User: What is the target?

Reply: It is a DUF2147 domain-containing protein from Erythrobacteraceae, or possibly one domain of it.

User: These are the sequences of the target and a 78-residue helical minibinder.

Target: MFKSLRFAAIAATASLIAAPALAQSSPVLGTWATAVDVQGQKIEAEMTFSQAGGAYAVAIKDGPMPGAPADAPPMESKISDVVVDGSKFTFKRALTTPQGAMNLTYTGTVDGDKLSGEVGSDFGPIAITGSRK

Starting binder: SEEEKKKRYKEAIKILEDLLEEVKKRRDNADDGDDDDKRKIAAILFFIFLAISYIGQFAPNDVEAQERVTKIYEKIVN

Backbone model:
């Protein structure tokens, strides 16, 4: 309703209005149930995009690996270079294990309650999909 | 139990060794222009990497298991 009226007002009064005129919630924000399909099995995780202090952040909680015990320790990972632009996102994830490191680049787009994208890896691009929780 | 966990990750290692052999055959026979096949192979290799990572963390003191998962790792990254 007031969105169309504010296009012109934003252009004219942007210098006069502080924080709320800059509140642009991205549809990427929130928690996503993600999956990578491998021969009919799924590698599942939760991805949570948040915004604090003018910066975007991502947290990933990996789901149980097929065949892994319930008490398996979580995998060490570090997320960096988080960019959210409208409905699009990109970030890097460094996985560290006793065998070695794997550097991943996530890129994707959200559309309503659907997430789709790719995980770039040393093995090539891997498709990833998700739904909003 | 520790006995059940040891049995499970030893069985998982064998499954991964067999899967790696199948993936190598697919890569050797793959058409370089088949992007769908390349994406499927990448997903399988990523699954193997994740699986050996969990086994490596779960069984730090089992020398045989560590040697087998390290060998799998070397094969998927080379």
């Amino acid at each position: 309703m007031f969105k169309s009226l504010r296009f012109a007002a934003i252009a004219a009064t942007a210098s006069l209005i502080a924080a709320p005129a800059l509140a642009q919630s991205s549809p990427v924000l929130g928690t996503w149930a993600t999956a990578v399909d491998v021969q009919g099995q799924k590698i599942e995780a939760e991805m949570t995009f948040s915004q604090a202090g003018g910066a975007y952040a991502v947290a990933i909680k990996d789901g149980p690996m097929p065949g892994a015990p319930a008490d398996a320790p979580p995998m060490e990972s570090k997320i960096s270079d988080v960019v959210v632009d409208g409905s699009k996102f990109t970030f890097k994830r460094a996985l560290t294990t006793p065998q070695g490191a794997m550097n991943l680049t996530y890129t994707g787009t959200v559309d309503g309650d659907k997430l789709s994208g790719e995980v770039g890896s040393d093995f090539g691009p891997i498709a990833i999909t998700g739904s909003r929780k | 139990s520790e006995e059940e966990k040891k049995k499970r990750y030893k069985e998982a290692i064998k499954i991964l060794e067999d899967l790696l052999e199948e993936v190598k055959k697919r890569r050797d026979n793959a058409d370089d222009g088949d992007d769908d096949d390349k994406r499927k192979i990448a997903a399988i290799l990523f699954f193997i990497f994740l699986a050996i990572s969990y086994i490596g963390q779960f069984a730090p003191n089992d020398v045989e298991a560590q040697e087998r998962v390290t060998k799998i790792y070397e094969k998927i990254v080379n």

What is the site like?

Reply: It is largely hydrophobic, combining target strand residues such as Val38, Ile43 and Ile126 with loop residues such as Met65, Pro98 and Phe123. The binder faces it mainly with helix 2. Every structure and binding effect here is computed, not measured.

User: In the first trial, does Q57M with Y73F compromise recognition of the target?

Reply: No, predicted recognition is about the same. Binder Met57 lies against target Pro73 and Pro98 as glutamine did, and binder Phe73, on helix 3, still meets target Gln99. The starting design stays.

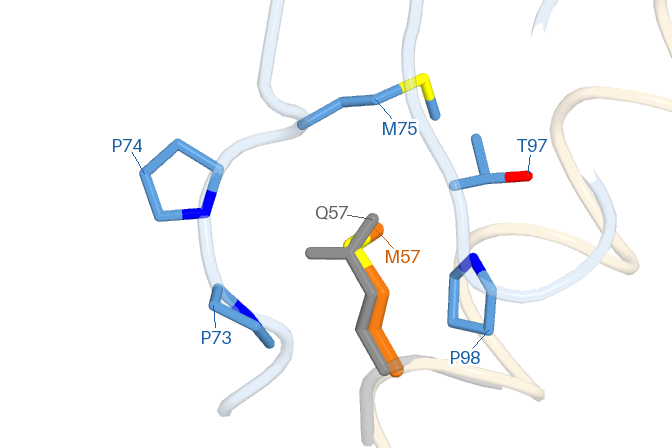
Q57M near target Pro73 and Pro98, with the old side chain gray, the new one orange and target residues blue. Each close-up shows one of several predicted models, with close polar atoms joined by dashes; the description keeps to bonds found in a majority of the models.

User: Where does R39F, A42G and F47W land relative to the start?

Reply: Far below it, with no reliable predicted placement. Originally, binder Arg39 meets target Pro125, Ala42 meets target Phe123 and Gly124, and Phe47 nestles among target Val38, Ile43, Met65 and Pro66. Tryptophan may crowd that patch and glycine may loosen helix 2, but the causes cannot be separated.

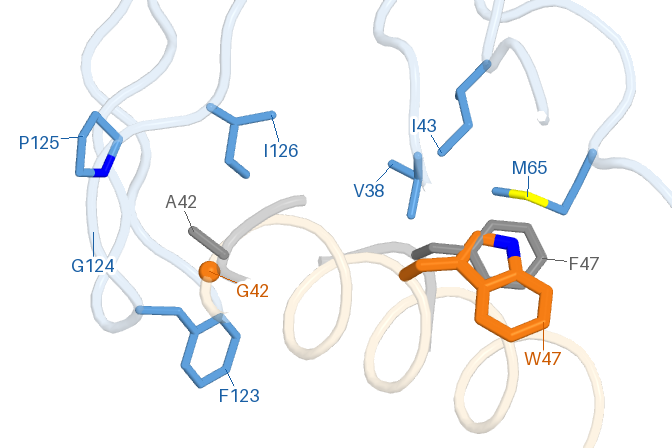
F47W and A42G near target Val38, Ile43, Met65 and Phe123.

User: I only have budget for variants that improve predicted binding. Does G56R with F58A qualify?

Reply: It qualifies; predicted binding goes up. Binder Gly56 only grazed target Pro98 and Gln99, whereas arginine reaches both and hydrogen-bonds to Gln99, as binder Ser53 now does. Ala58 gives up phenylalanine's contact with target Pro69. The added polar bonds plausibly help, though neither substitution is tested alone. Both carry forward.

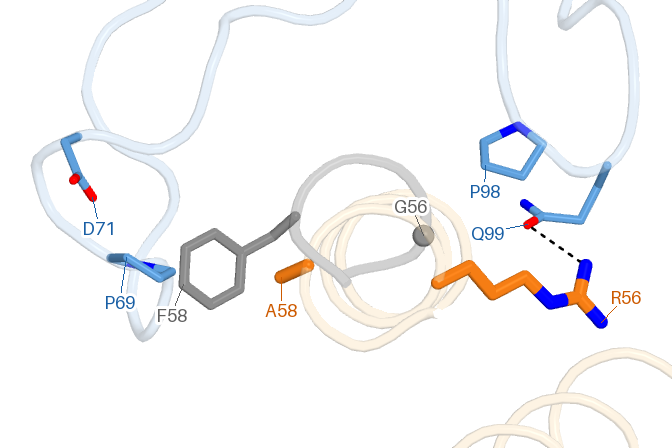
G56R and F58A near target Pro69, Pro98 and Gln99.

User: Do I44R, L45K and F46L compromise recognition?

Reply: Yes, predicted recognition suffers. Binder Arg44 keeps target Val38 and Gln39, adding a hydrogen bond to the latter. Leu46 keeps target Ile126 but loses Ile43 and Leu104, and Lys45 puts a charge beside target Phe123, which may suit that ring less than leucine does.

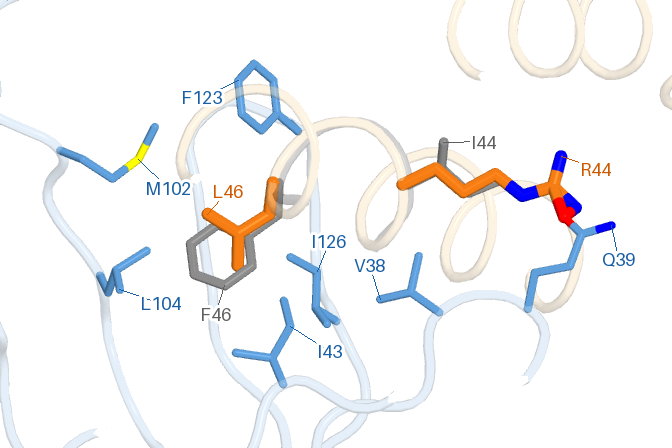
F46L and I44R near target Val38, Gln39, Ile43 and Ile126.

User: Where does A30G, A51S and Q57M land against the best design so far?

Reply: Above it in the predictions, so all three carry forward. The binder's loop position 30 stays clear of the target, and position 51 still only brushes target Met65. Met57 reaches target Pro73, Met75 and Pro98, where glutamine now met only Pro98. That nonpolar fit may help, but Q57M brought no gain in the first trial, so credit is uncertain.

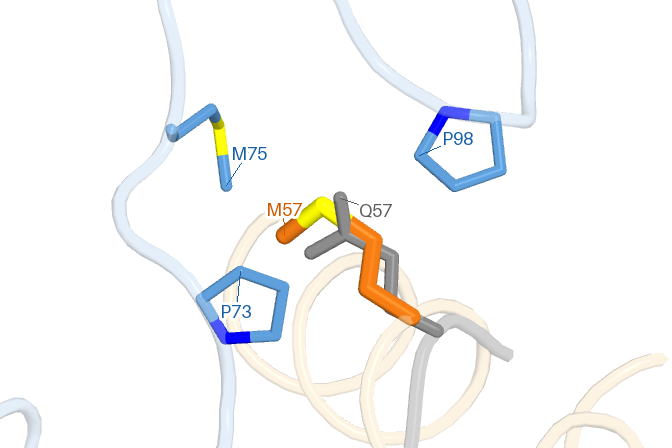
Q57M beside target Pro73, Met75 and Pro98.

User: Do L45D, F46W and F49Y earn a place in my budget?

Reply: They don't; predicted binding goes down. Binder Trp46 adds target Val36 to its contacts, and Tyr49 adds a hydrogen bond to target Thr97. Asp45, however, sets a charge against target Phe123, as Lys45 did, which may outweigh those additions.

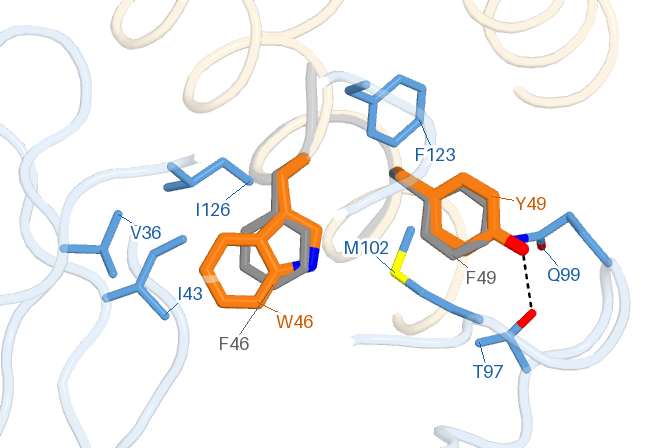
F46W and F49Y near target Val36, Thr97 and Phe123.

User: Is recognition compromised by R39L, F47P and Y73K?

Reply: Yes, severely: the prediction finds no dependable binding arrangement. Proline removes the binder ring lying on target Val38, Ile43, Met65 and Pro66, and probably distorts helix 2. Replacing binder Arg39, beside target Pro125, and Tyr73, beside target Gln99, may contribute too.

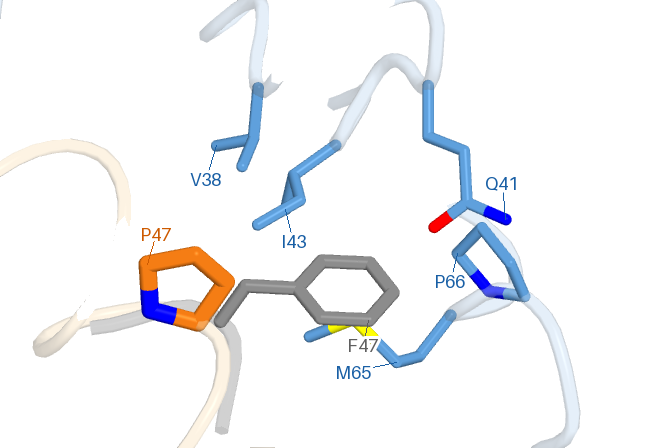
F47P near target Val38, Ile43, Met65 and Pro66.

User: Where does A43H with F47I land?

Reply: Far below the best design so far, by prediction. Binder His43 reaches target Val38 and Ile126 and hydrogen-bonds to the Ala127 backbone, where alanine made little contact. Binder Ile47 touches target Gln41 and Ile43 but loses Val38, Met65 and Pro66. A short, branched side chain seems unable to span this patch, though the bulkier histidine could also disturb the fit.

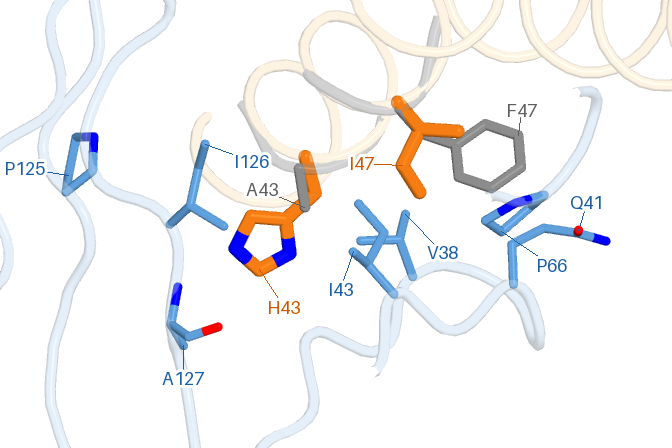
F47I and A43H near target Val38, Ile43 and Ala127.

User: Do E22P, A42D and L50N qualify for the budget?

Reply: They don't; predicted binding drops sharply. Binder Leu50 covered target Ile43, Met65 and Met75, while polar asparagine keeps only Met65. Asp42 loses target Gly124 and brings a charge to Phe123. Pro22 loses a faint contact with target Gln39 and may bend helix 1. Any of these could be costly.

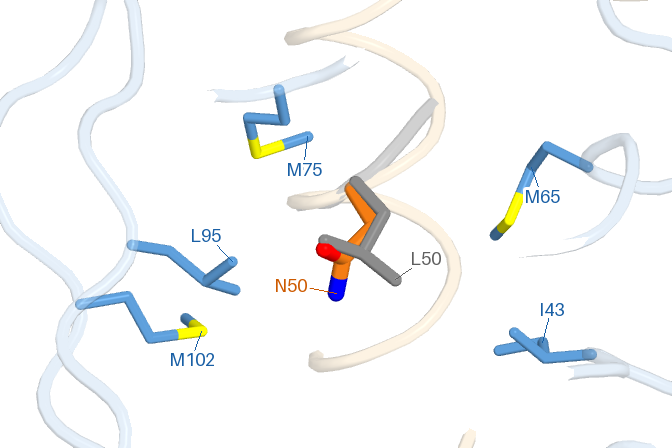
L50N near target Ile43, Met65 and Met75.

User: Do A42D, F47Y and F49E compromise recognition?

Reply: Yes, it is predicted to weaken. Binder Tyr47 keeps phenylalanine's partners and hydrogen-bonds to the target Pro66 backbone. Glu49 loses target Thr97 and Gln99, and both it and Asp42 sit against target Phe123. Acids are probably poor neighbors for that nonpolar ring.

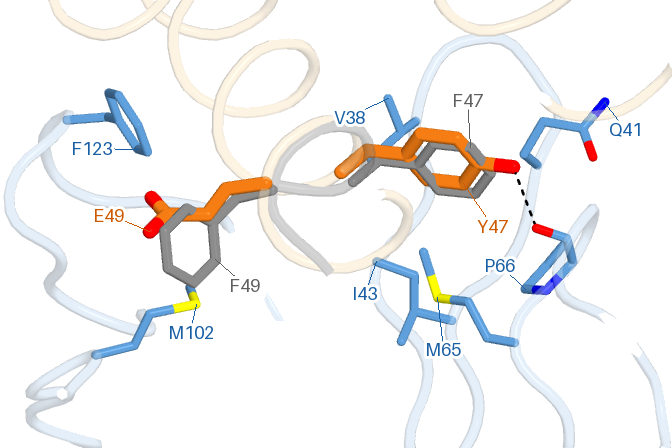
F47Y and F49E near target Pro66, Met102 and Phe123.

User: Where does S53A with Y73F land?

Reply: On par in the predictions, so it is not kept. Binder Ala53 loses serine's hydrogen bond to target Gln99 but touches Thr97 as well as Met75. The binder's Phe49 backbone now bonds to Gln99, perhaps compensating, and Phe73 keeps its contact there.

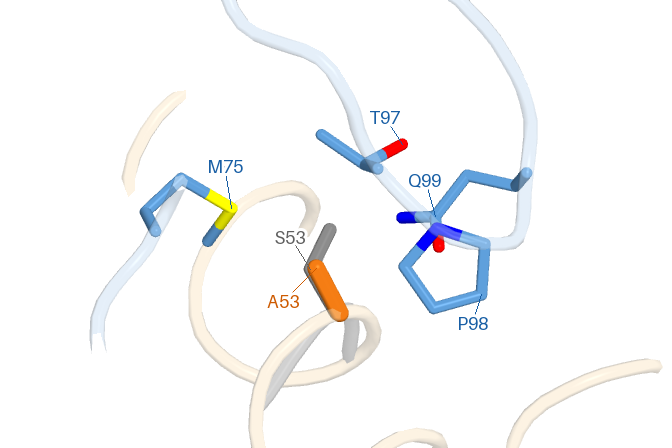
S53A near target Met75, Thr97 and Gln99.

User: Are Y9R, M57Q and A58F worth my budget?

Reply: No, predicted binding is flat. Binder Arg9, on helix 1, loses target Pro69, and Gln57 retreats to a light touch on target Pro98. Phe58 covers target Pro69, Ala72 and Pro73, where alanine now met Pro69, Asp71 and Ala72. Losses and gains may cancel.

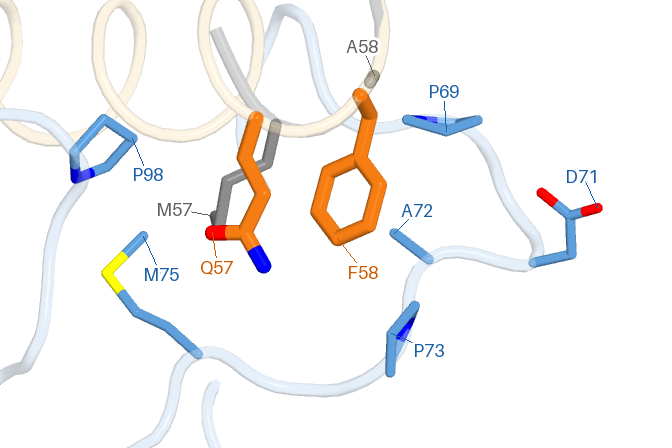
A58F and M57Q near target Pro69, Pro73 and Pro98.

User: Do K5R, F46L and Y73F compromise recognition?

Reply: No, predicted recognition holds. Binder Arg5 preserves lysine's salt bridge with target Asp71, and Phe73 still meets target Gln99. Leu46 loses target Ile43 and Leu104 but keeps Met102 and Ile126, apparently enough here. F46L alone therefore seems unlikely to explain its earlier setback.

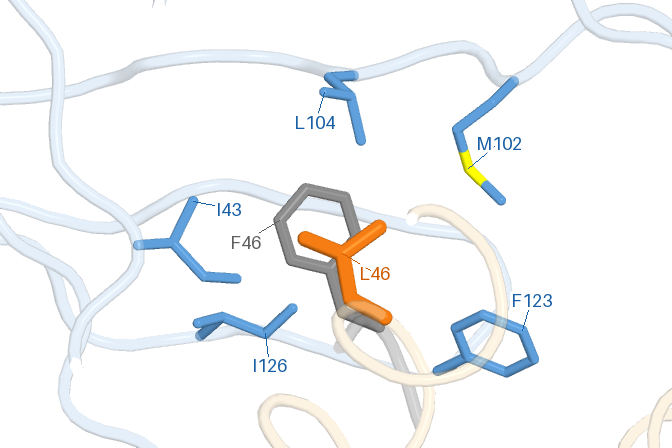
F46L near target Ile43, Met102, Leu104 and Ile126.

User: Where do K5R and Y73F land on their own?

Reply: On par again, as modelled. This time binder Arg5 has no lasting target contact, suggesting that the salt bridge matters little. Phe73 stays against target Gln99, so tyrosine's hydroxyl looks dispensable.

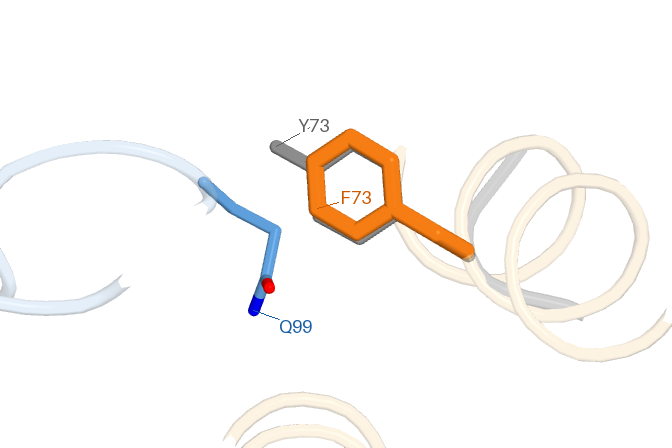
Y73F beside target Gln99.

User: Do A43S, L45F and L50G make the budget?

Reply: They don't; predicted binding falls. Binder Ser43 grazes the target as alanine did, and Phe45 stays on target Phe123. Gly50 loses target Ile43 and hardly reaches Met65 and Met75. Together with the asparagine result, this suggests that position 50 needs hydrophobic bulk.

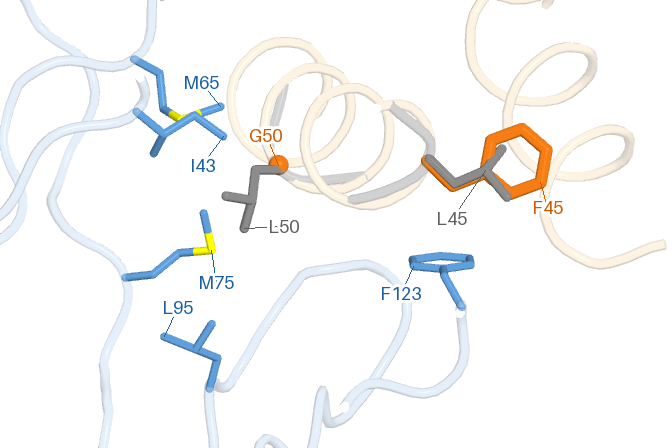
L50G and L45F near target Ile43, Met65, Met75 and Phe123.

User: Do L45M, F47Y and I55A compromise recognition?

Reply: Yes, predicted recognition is much worse. Binder Met45 keeps target Phe123, and Tyr47 trades packing on target Pro66 for a hydrogen bond to its backbone. Ala55 loses isoleucine's contact with target Pro69, and binder Tyr9 loses Pro69 too. A looser hold on that loop may contribute, but the contacts don't fully explain so large a drop.

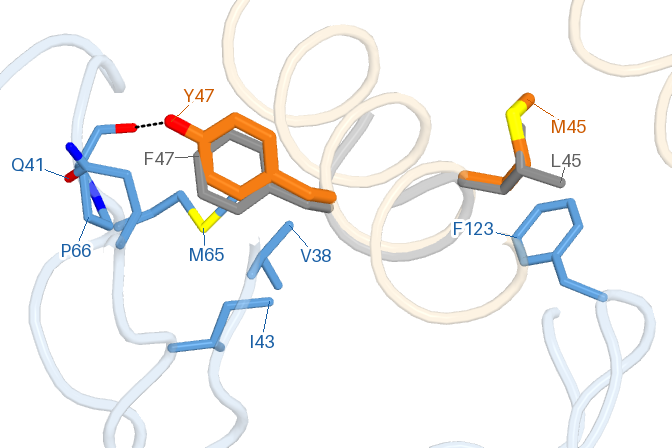
F47Y and L45M near target Met65, Pro66 and Phe123.

User: Where does K5S, Y9W and F49Y land?

Reply: Level with the best design so far, by prediction. Binder Ser5 gives up the salt bridge with target Asp71, and Trp9 only skims target Pro69. Tyr49 keeps phenylalanine's contacts and hydrogen-bonds to target Thr97. Its tolerance here points toward L45D or F46W in the earlier loss that included it.

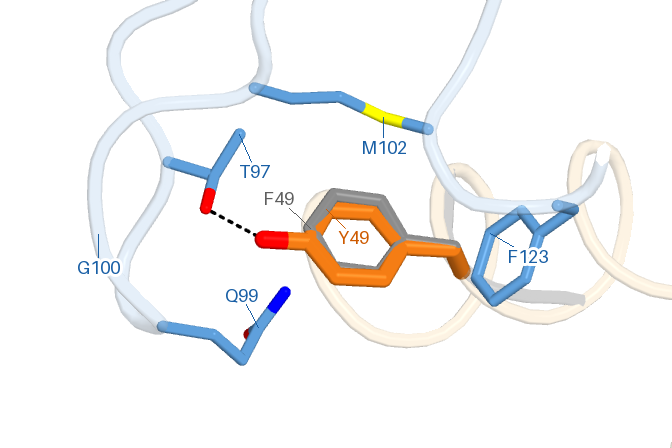
F49Y near target Thr97, Gln99, Met102 and Phe123.

User: Does Y9R with I44R qualify?

Reply: It doesn't; predicted binding is flat. Binder Arg9 again leaves target Pro69, while Arg44 lies along target Val38 and Gln39 as isoleucine did, probably through its nonpolar stem. With I44R and F46L each tolerated elsewhere, L45K is the likeliest cause of their joint decline, although the combination could matter.

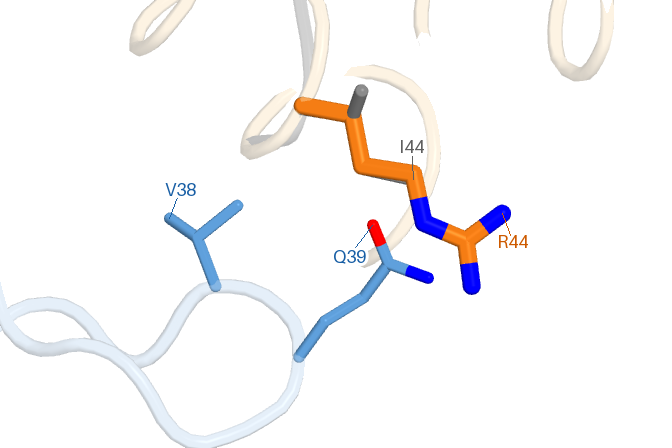
I44R beside target Val38 and Gln39.

User: Which design is best overall?

Reply: The one carrying A30G, A51S, G56R, Q57M and F58A. It is predicted to bind far better than the start, with a confidently modelled interface.

Final binder: SEEEKKKRYKEAIKILEDLLEEVKKRRDNGDDGDDDDKRKIAAILFFIFLSISYIRMAAPNDVEAQERVTKIYEKIVN

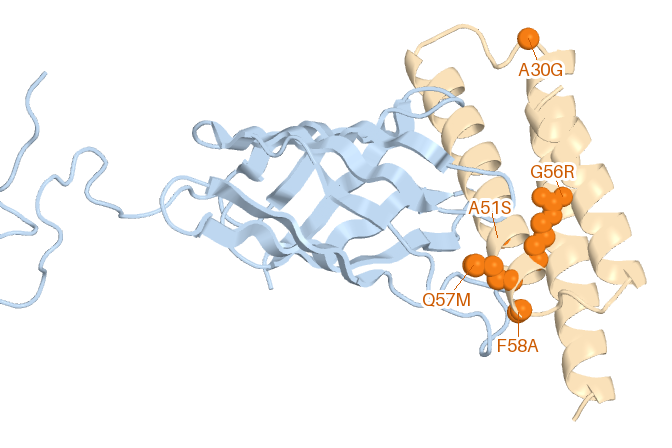
The final complex, with the target pale blue, the binder pale orange and side chains that differ from the start as orange spheres.

User: What does this target want from a binder?

Reply: The predictions favor a hydrophobic face on helix 2, though grouped substitutions make each position's role an inference. Binder Phe47 spans target Val38, Ile43, Met65 and Pro66, and Leu50 covers target Ile43, Met65 and Met75. Around target Phe123, they favor small Ala42, Leu45 and an aromatic ring at 49. Position 46 accepts phenylalanine or leucine against target Met102 and Ile126.

At the edge, they favor binder Arg56 bonding to target Gln99 and Ile55 against target Pro69, with weaker support for Met57. Binder positions 5, 9, 44, 53 and 73 allow some variation.

They argue against charges beside target Phe123, small or polar residues at binder position 50, prolines within helices, and replacing Phe47, since every variant that did so lost predicted binding, even with an added hydrogen bond.